# Designing a nanobody against RsfS

The target is the ribosomal silencing factor RsfS from Staphylococcus.

Target sequence: MQVEQILDIAIKAVESKKAEEVISLNLEGIHDMADYFVICHGSNELQVQAIGRAVKEAADKEGINVSVFEGLNEARWILLDLSGVIVHIFHKDERGYYNIEKLYRDAPMKTYEEAY

Starting nanobody: QVQLQESGGGLVQAGGSLRLSCAASGSILRFADVGWYRQAPGKEREFVAGISLLGSTNYADSVKGRFTISRDNAKNTVYLQMNSLKPEDTAVYYCAVGPALGGEPLGPDERRVHYWGQGTQVTVSS

This is the structural model for those sequences.
Amino acid sequence: MQVEQILDIAIKAVESKKAEEVISLNLEGIHDMADYFVICHGSNELQVQAIGRAVKEAADKEGINVSVFEGLNEARWILLDLSGVIVHIFHKDERGYYNIEKLYRDAPMKTYEEAY
Amino acid sequence: QVQLQESGGGLVQAGGSLRLSCAASGSILRFADVGWYRQAPGKEREFVAGISLLGSTNYADSVKGRFTISRDNAKNTVYLQMNSLKPEDTAVYYCAVGPALGGEPLGPDERRVHYWGQGTQVTVSS
């Protein structure tokens, strides 16, 4: 399965649980151990957990190896590694400490929202 | 659940050296900023050193020039090389991790720390 297909699966999974401020960063050629980051948040612990479970379930359904799945119970920062697509799911209260543009200023960034 | 394990602590004479290691369950260190903090008996926990995922570093003034933080991404491990140790360096040393999304290494503000290790004792005799 191509990494762009894995990325699409991850994006659709976080969107299925109404994750907020969804972005992706294309890290190909920038990071040796990741192809993409997907970053989003949920408004409360239950939503954060639901997003994390949805990503895991979508990956399992497609036969994608999930080598990392951490932070689910704490629901403050959930991390999943979907074969080089790294999904970060934050509680809303944690999201404001991070400046993604500064960290990966040369990485192509895409934002996601429902069409209207 | 994320688990961090420190190793390399022990008893050393003043002027000596130790190398601490931090390993994590799974691969979380590949996507984390990492720091070392220490707590002496009866004192508040204090920042020692931090390293960002991309390799930038931050040191407490009390350890600059004596301590070096480094990471080995191939081994998924972070190290603290402690040289010219003083009795004042005696403490429990904790590995700490947070998300590598801030653009700067960890520092004195512990709010970025999401997971703490169990700690390893360093004792420097005179």

All structures and binding effects described here are predicted, and none has been measured.

## 1. Positions 102 and 103

The first design changes G to L at position 102 and G to A at position 103, both in CDR3. It scores level with the starting nanobody, which remains the incumbent. Binder L102 rests against target Y98, which the glycine only grazes, while binder A103 stays at the fringe of target L103. The added nonpolar contact brings no evident benefit.

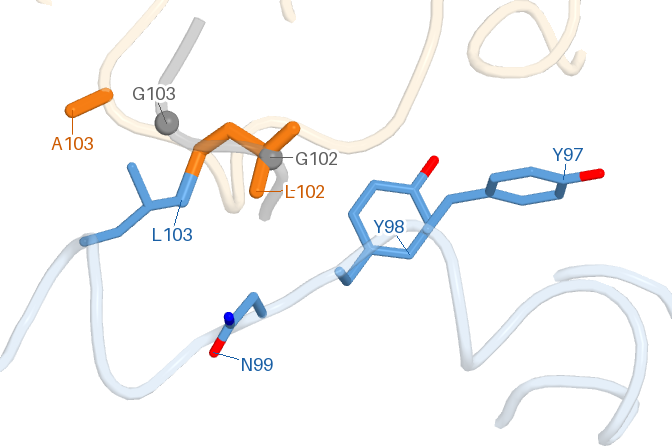
G to L at position 102 and G to A at position 103, with old side chains gray, new ones orange, and target residues, including Y98 and L103, blue. Dashes in these pictures mark polar contacts in a single prediction; the text follows the consensus of the predictions, so the two can differ.

## 2. Positions 31 and 101

F to T at position 31 (CDR1) and L to I at position 101 (CDR3) together tie with the incumbent and are dropped. Binder T31 keeps target I86 but loses L79. Binder I101 keeps target Y98 but loses F37, I39 and F90. New hydrogen bonds may compensate, from binder S27 to target D81 and from binder Y115 to the backbone of target G71.

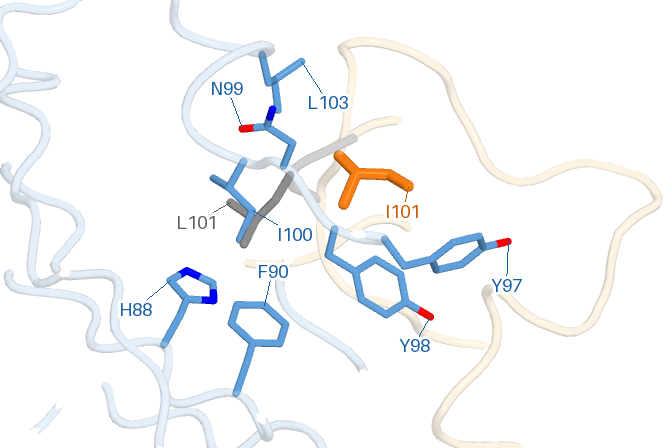
L to I at position 101, with target H88, F90 and Y98.

## 3. Positions 32 and 114

With A to F at position 32 (CDR1) and H to Q at position 114 (CDR3), the prediction hardly moves, so the incumbent stays. Binder F32 settles against target W77 as binder I28 and Y115 leave it, apparently trading one set of contacts for another. Binder Q114 retains target W77 but lacks the histidine's hydrogen bond to target E94.

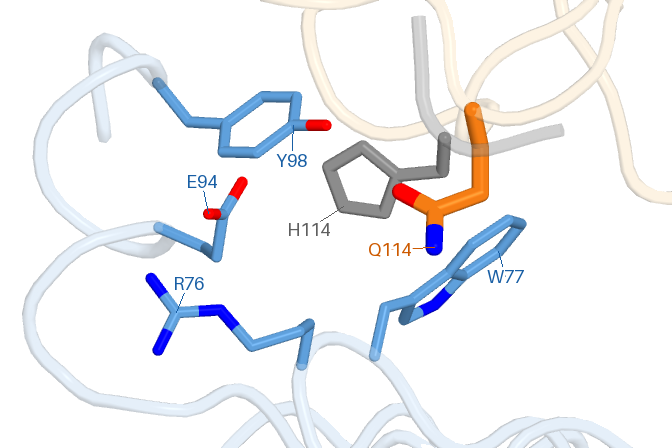
H to Q at position 114, with target R76, W77 and E94.

## 4. Positions 53 and 111

L to N at position 53 (CDR2) and R to E at position 111 (CDR3) score on a par with the incumbent and are not kept. Binder N53 only skims target H31, and binder E111 gives up target Y97. The nanobody also sits in a different orientation, so the tie says little about either contact.

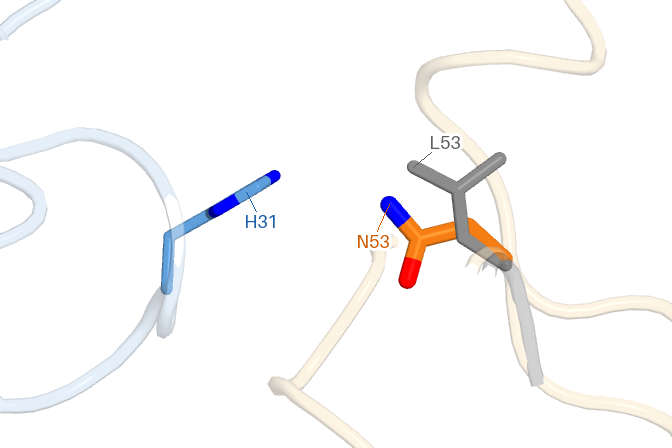
L to N at position 53 beside target H31, with the old binder overlaid on the new pose.

## 5. Positions 100 and 114

Two CDR3 edits, A to P at position 100 and H to A at position 114, come out even, leaving the incumbent in place. Binder P100 makes nonpolar contact with target I100 and L103, while binder A114 loses target W77 and E94. The pose shifts, and the salt bridge from binder R30 to target D81 opens. Gains and losses may cancel.

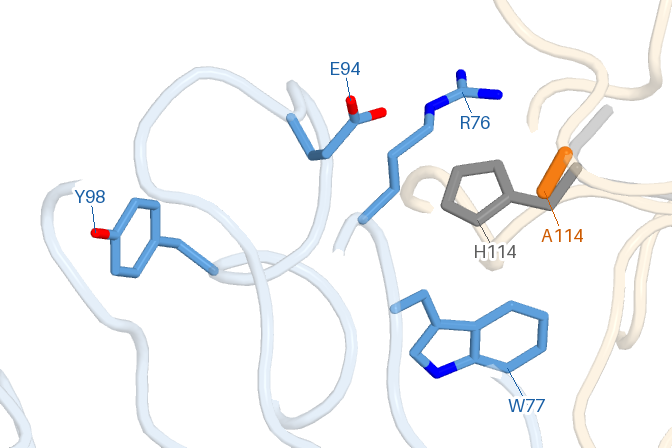
H to A at position 114, with target R76, W77 and E94.

## 6. Positions 103 and 115

G to Y at position 103 and Y to M at position 115, both in CDR3, are neither favored nor disfavored as a pair and are set aside. Binder Y103 reaches target D106, but binder M115 does not replace the tyrosine's contact with target W77. One ring's gain plausibly offsets the other's loss.

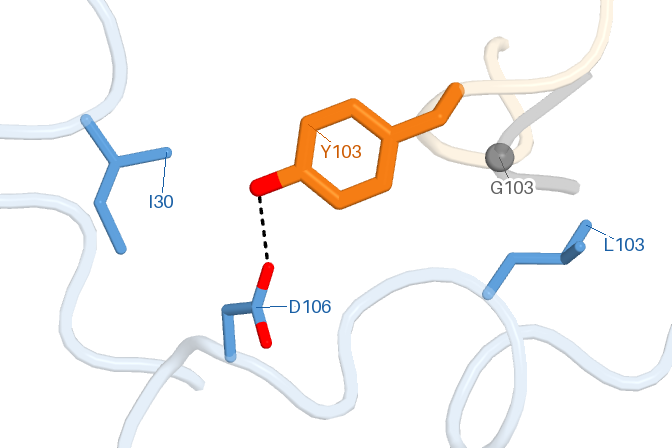
G to Y at position 103 near target L103 and D106, with the old binder overlaid on the new pose.

## 7. Positions 28 and 101

This design combines I to S at position 28 (CDR1) with L to F at position 101. It scores below the incumbent and is discarded. Its placement is too uncertain for contacts to be read. In the incumbent, binder I28 lies against target W77, and binder L101 nestles among target F37, I39, F90 and Y98. A rigid ring may fit that hydrophobic patch poorly, though the serine could also be responsible.

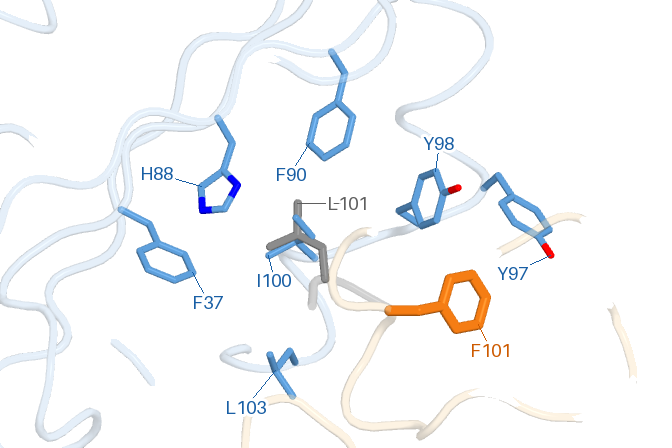
L to F at position 101, with target F37, F90 and Y98.

## 8. Positions 28 and 115

I to A at position 28 and Y to L at position 115 match the incumbent by the score without replacing it. Both original side chains lean on target W77, whereas binder A28 merely brushes it and binder L115 has no lasting partner. Neither original contact therefore seems essential.

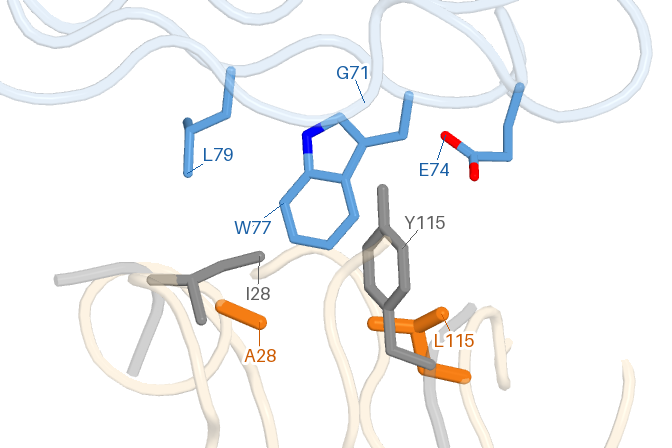
I to A at position 28 and Y to L at position 115, with target W77 and L79.

## 9. Positions 111 and 114

R to I at position 111 and H to R at position 114 draw with the incumbent, which stays. Binder I111 loses target Y97. Binder R114 forms a salt bridge with target E94 but approaches the positive charge of target R76, and binder R30 loses its bridge to target D81. The electrostatic changes may roughly balance.

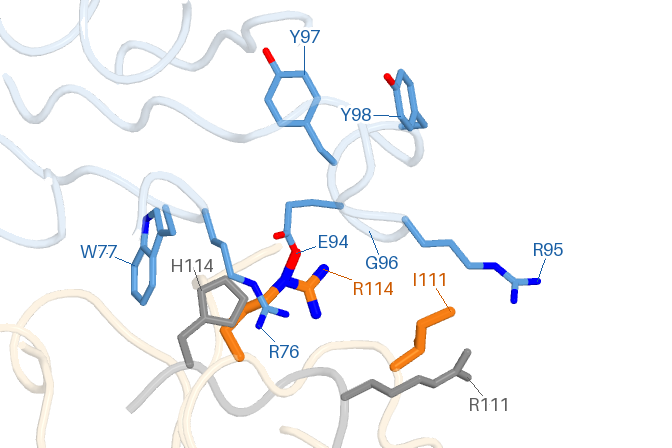
R to I at position 111 and H to R at position 114, with target R76, E94 and Y97.

## 10. Positions 31 and 99

F to W at position 31 joins P to Y at position 99 (CDR3). The calculation disfavors the pair, and both are dropped. No reliable pose emerges to explain why. The incumbent's F31 contacts target L79 and I86, and its P99 contacts target W77, F90 and Y98, so larger rings might crowd either site. Removing proline might also loosen the loop.

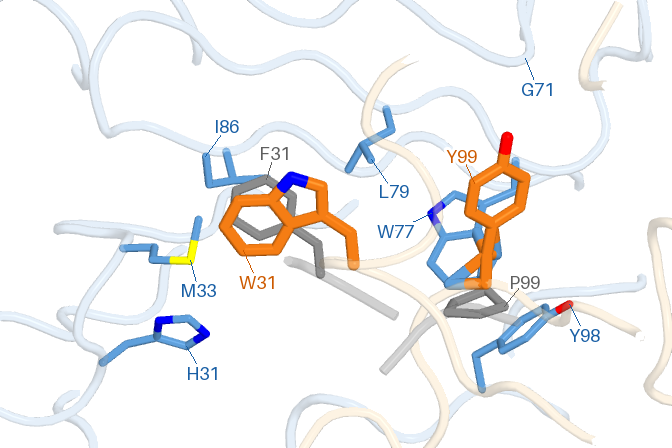
F to W at position 31 and P to Y at position 99, with target W77, L79, I86 and Y98.

## 11. Positions 26 and 111

With G to S at position 26 (CDR1) and R to F at position 111, the design comes out ahead in the prediction and becomes the incumbent. Binder S26 hydrogen-bonds to target E70, where glycine has no stable contact. Binder F111 preserves the contact with target Y97 that glutamate and isoleucine lose, now pairing two aromatic side chains. Either edit could supply the gain, which comes despite losing the salt bridge from binder R30 to target D81.

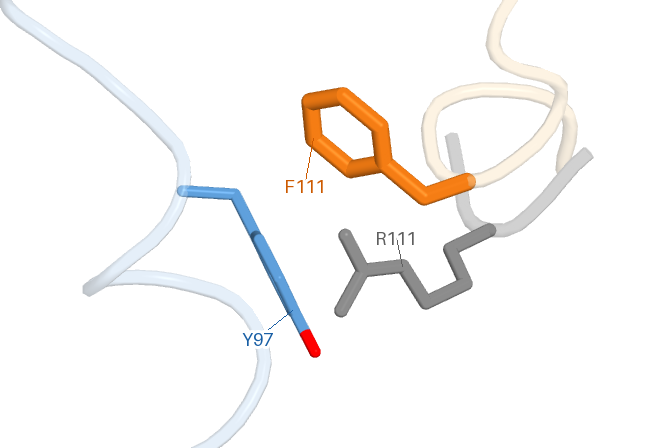
R to F at position 111, with target Y97.

## 12. Positions 31 and 103

F to Y at position 31 and G to E at position 103 give a design that is superior by the score, and both carry forward. Binder Y31 keeps the ring's contacts with target L79, D81 and I86, adds V68, and hydrogen-bonds to D81. Tyrosine seems suited to this nonpolar surface with an acidic edge.

Binder E103 lies against target Y104 and forms a salt bridge with target R105, although the like-charged target D106 is close. Binder L101 also gains a backbone-to-backbone hydrogen bond with target Y104. The two edits' contributions cannot be separated.

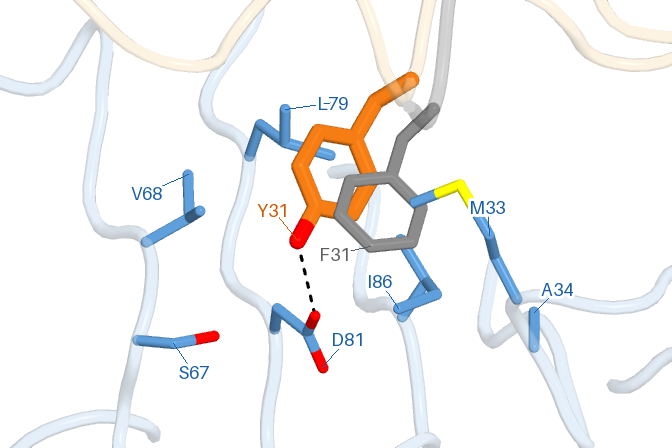
F to Y at position 31, with target V68, L79, D81 and I86.

## 13. Positions 54 and 98

L to W at position 54 (CDR2) and G to V at position 98 (CDR3) come out behind the incumbent and are not kept. Binder W54 retains target H31 but exchanges Y104 for M33. Binder V98, like the glycine, scarcely reaches target W77. Binder R30 loses target M33, binder L53 loses target H31, and the backbone bond to target Y104 disappears, suggesting that the extra bulk disturbs neighboring contacts.

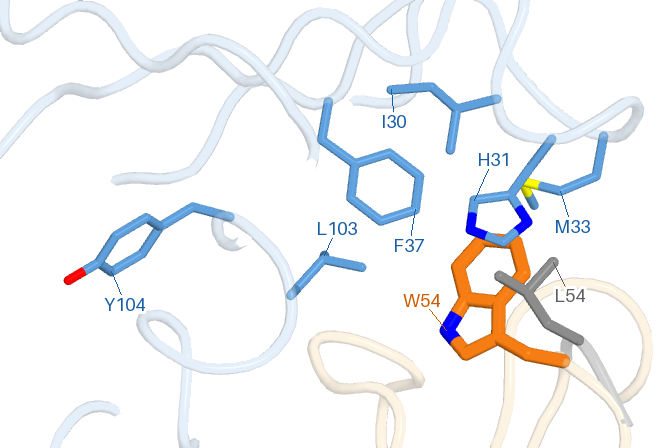
L to W at position 54, with target H31, M33 and Y104.

## 14. Positions 53 and 54

L to R at position 53 and L to R at position 54 are together inferior by the score, so the incumbent stands. Binder R53 gains a hydrogen bond to target H31 and a salt bridge with target D32. However, binder R54 abandons the leucine's contacts with target H31 and Y104. Binder L101 loses target I39 and the backbone bond to target Y104, while binder E103 loses its salt bridge. These losses probably outweigh the new polar pairs.

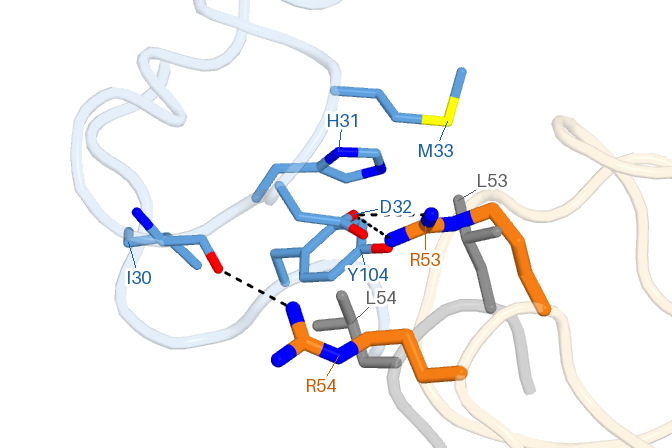
L to R at positions 53 and 54, with target H31, D32 and Y104.

## 15. Positions 27 and 53

S to A at position 27 (CDR1) and L to Q at position 53 score above the incumbent, and both are adopted. Binder A27, like the serine, only grazes target V68. Binder Q53 replaces nonpolar contact with a hydrogen bond to target H31, and binder Y31 gains one to target S67. Arginine at position 53 also bonds to target H31 in design 14, so retaining binder L54 may matter here. Neither edit is tested alone.

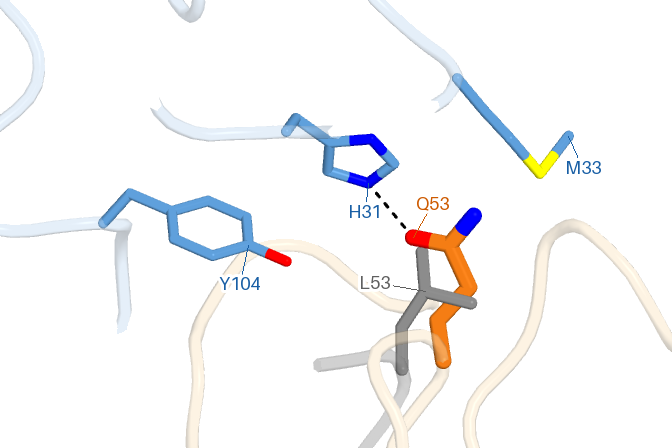
L to Q at position 53, with target H31, M33 and Y104.

## What the target asks of a binder

Design 15 is the best overall, scoring far above the start with a confidently predicted interface. It combines the edits of designs 11, 12 and 15.

Final sequence: QVQLQESGGGLVQAGGSLRLSCAASSAILRYADVGWYRQAPGKEREFVAGISQLGSTNYADSVKGRFTISRDNAKNTVYLQMNSLKPEDTAVYYCAVGPALGEEPLGPDEFRVHYWGQGTQVTVSS

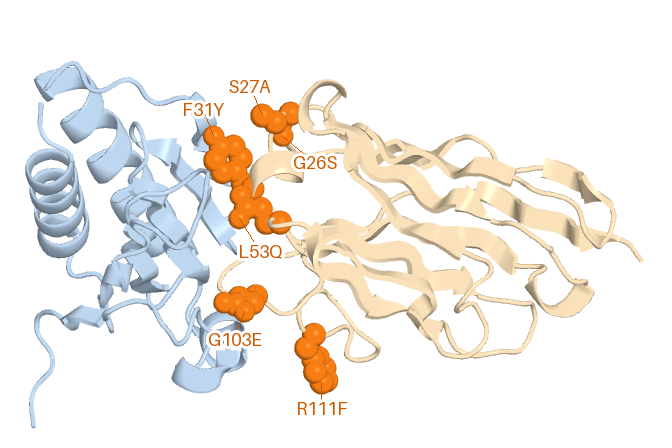
The final complex, with the target pale blue, the binder pale orange, and side chains that differ from the start as orange spheres.

The predictions favor compact nonpolar side chains in CDR3, with binder P99 against target W77, F90 and Y98, and binder L101 among target F37, I39, F90 and Y98. They also favor tyrosine at binder position 31, covering target L79 and I86 while bonding to target S67 and D81.

Around this core, the favored designs place hydrogen-bonding side chains at binder positions 26 and 53, facing target E70 and H31 respectively. They keep binder L54 against target H31 and Y104, and set an aromatic ring at binder position 111 against target Y97. Binder E103 contacts target Y104, though its salt bridge is not evident in the final model. Binder positions 114 and 115 appear tolerant.

The calculation disfavors edit pairs that put bulkier residues at binder positions 54, 99 or 101, or that break the backbone bond to target Y104. A new salt bridge does not ensure better predicted binding. Because every edit comes paired with another, these preferences for individual positions remain inferences.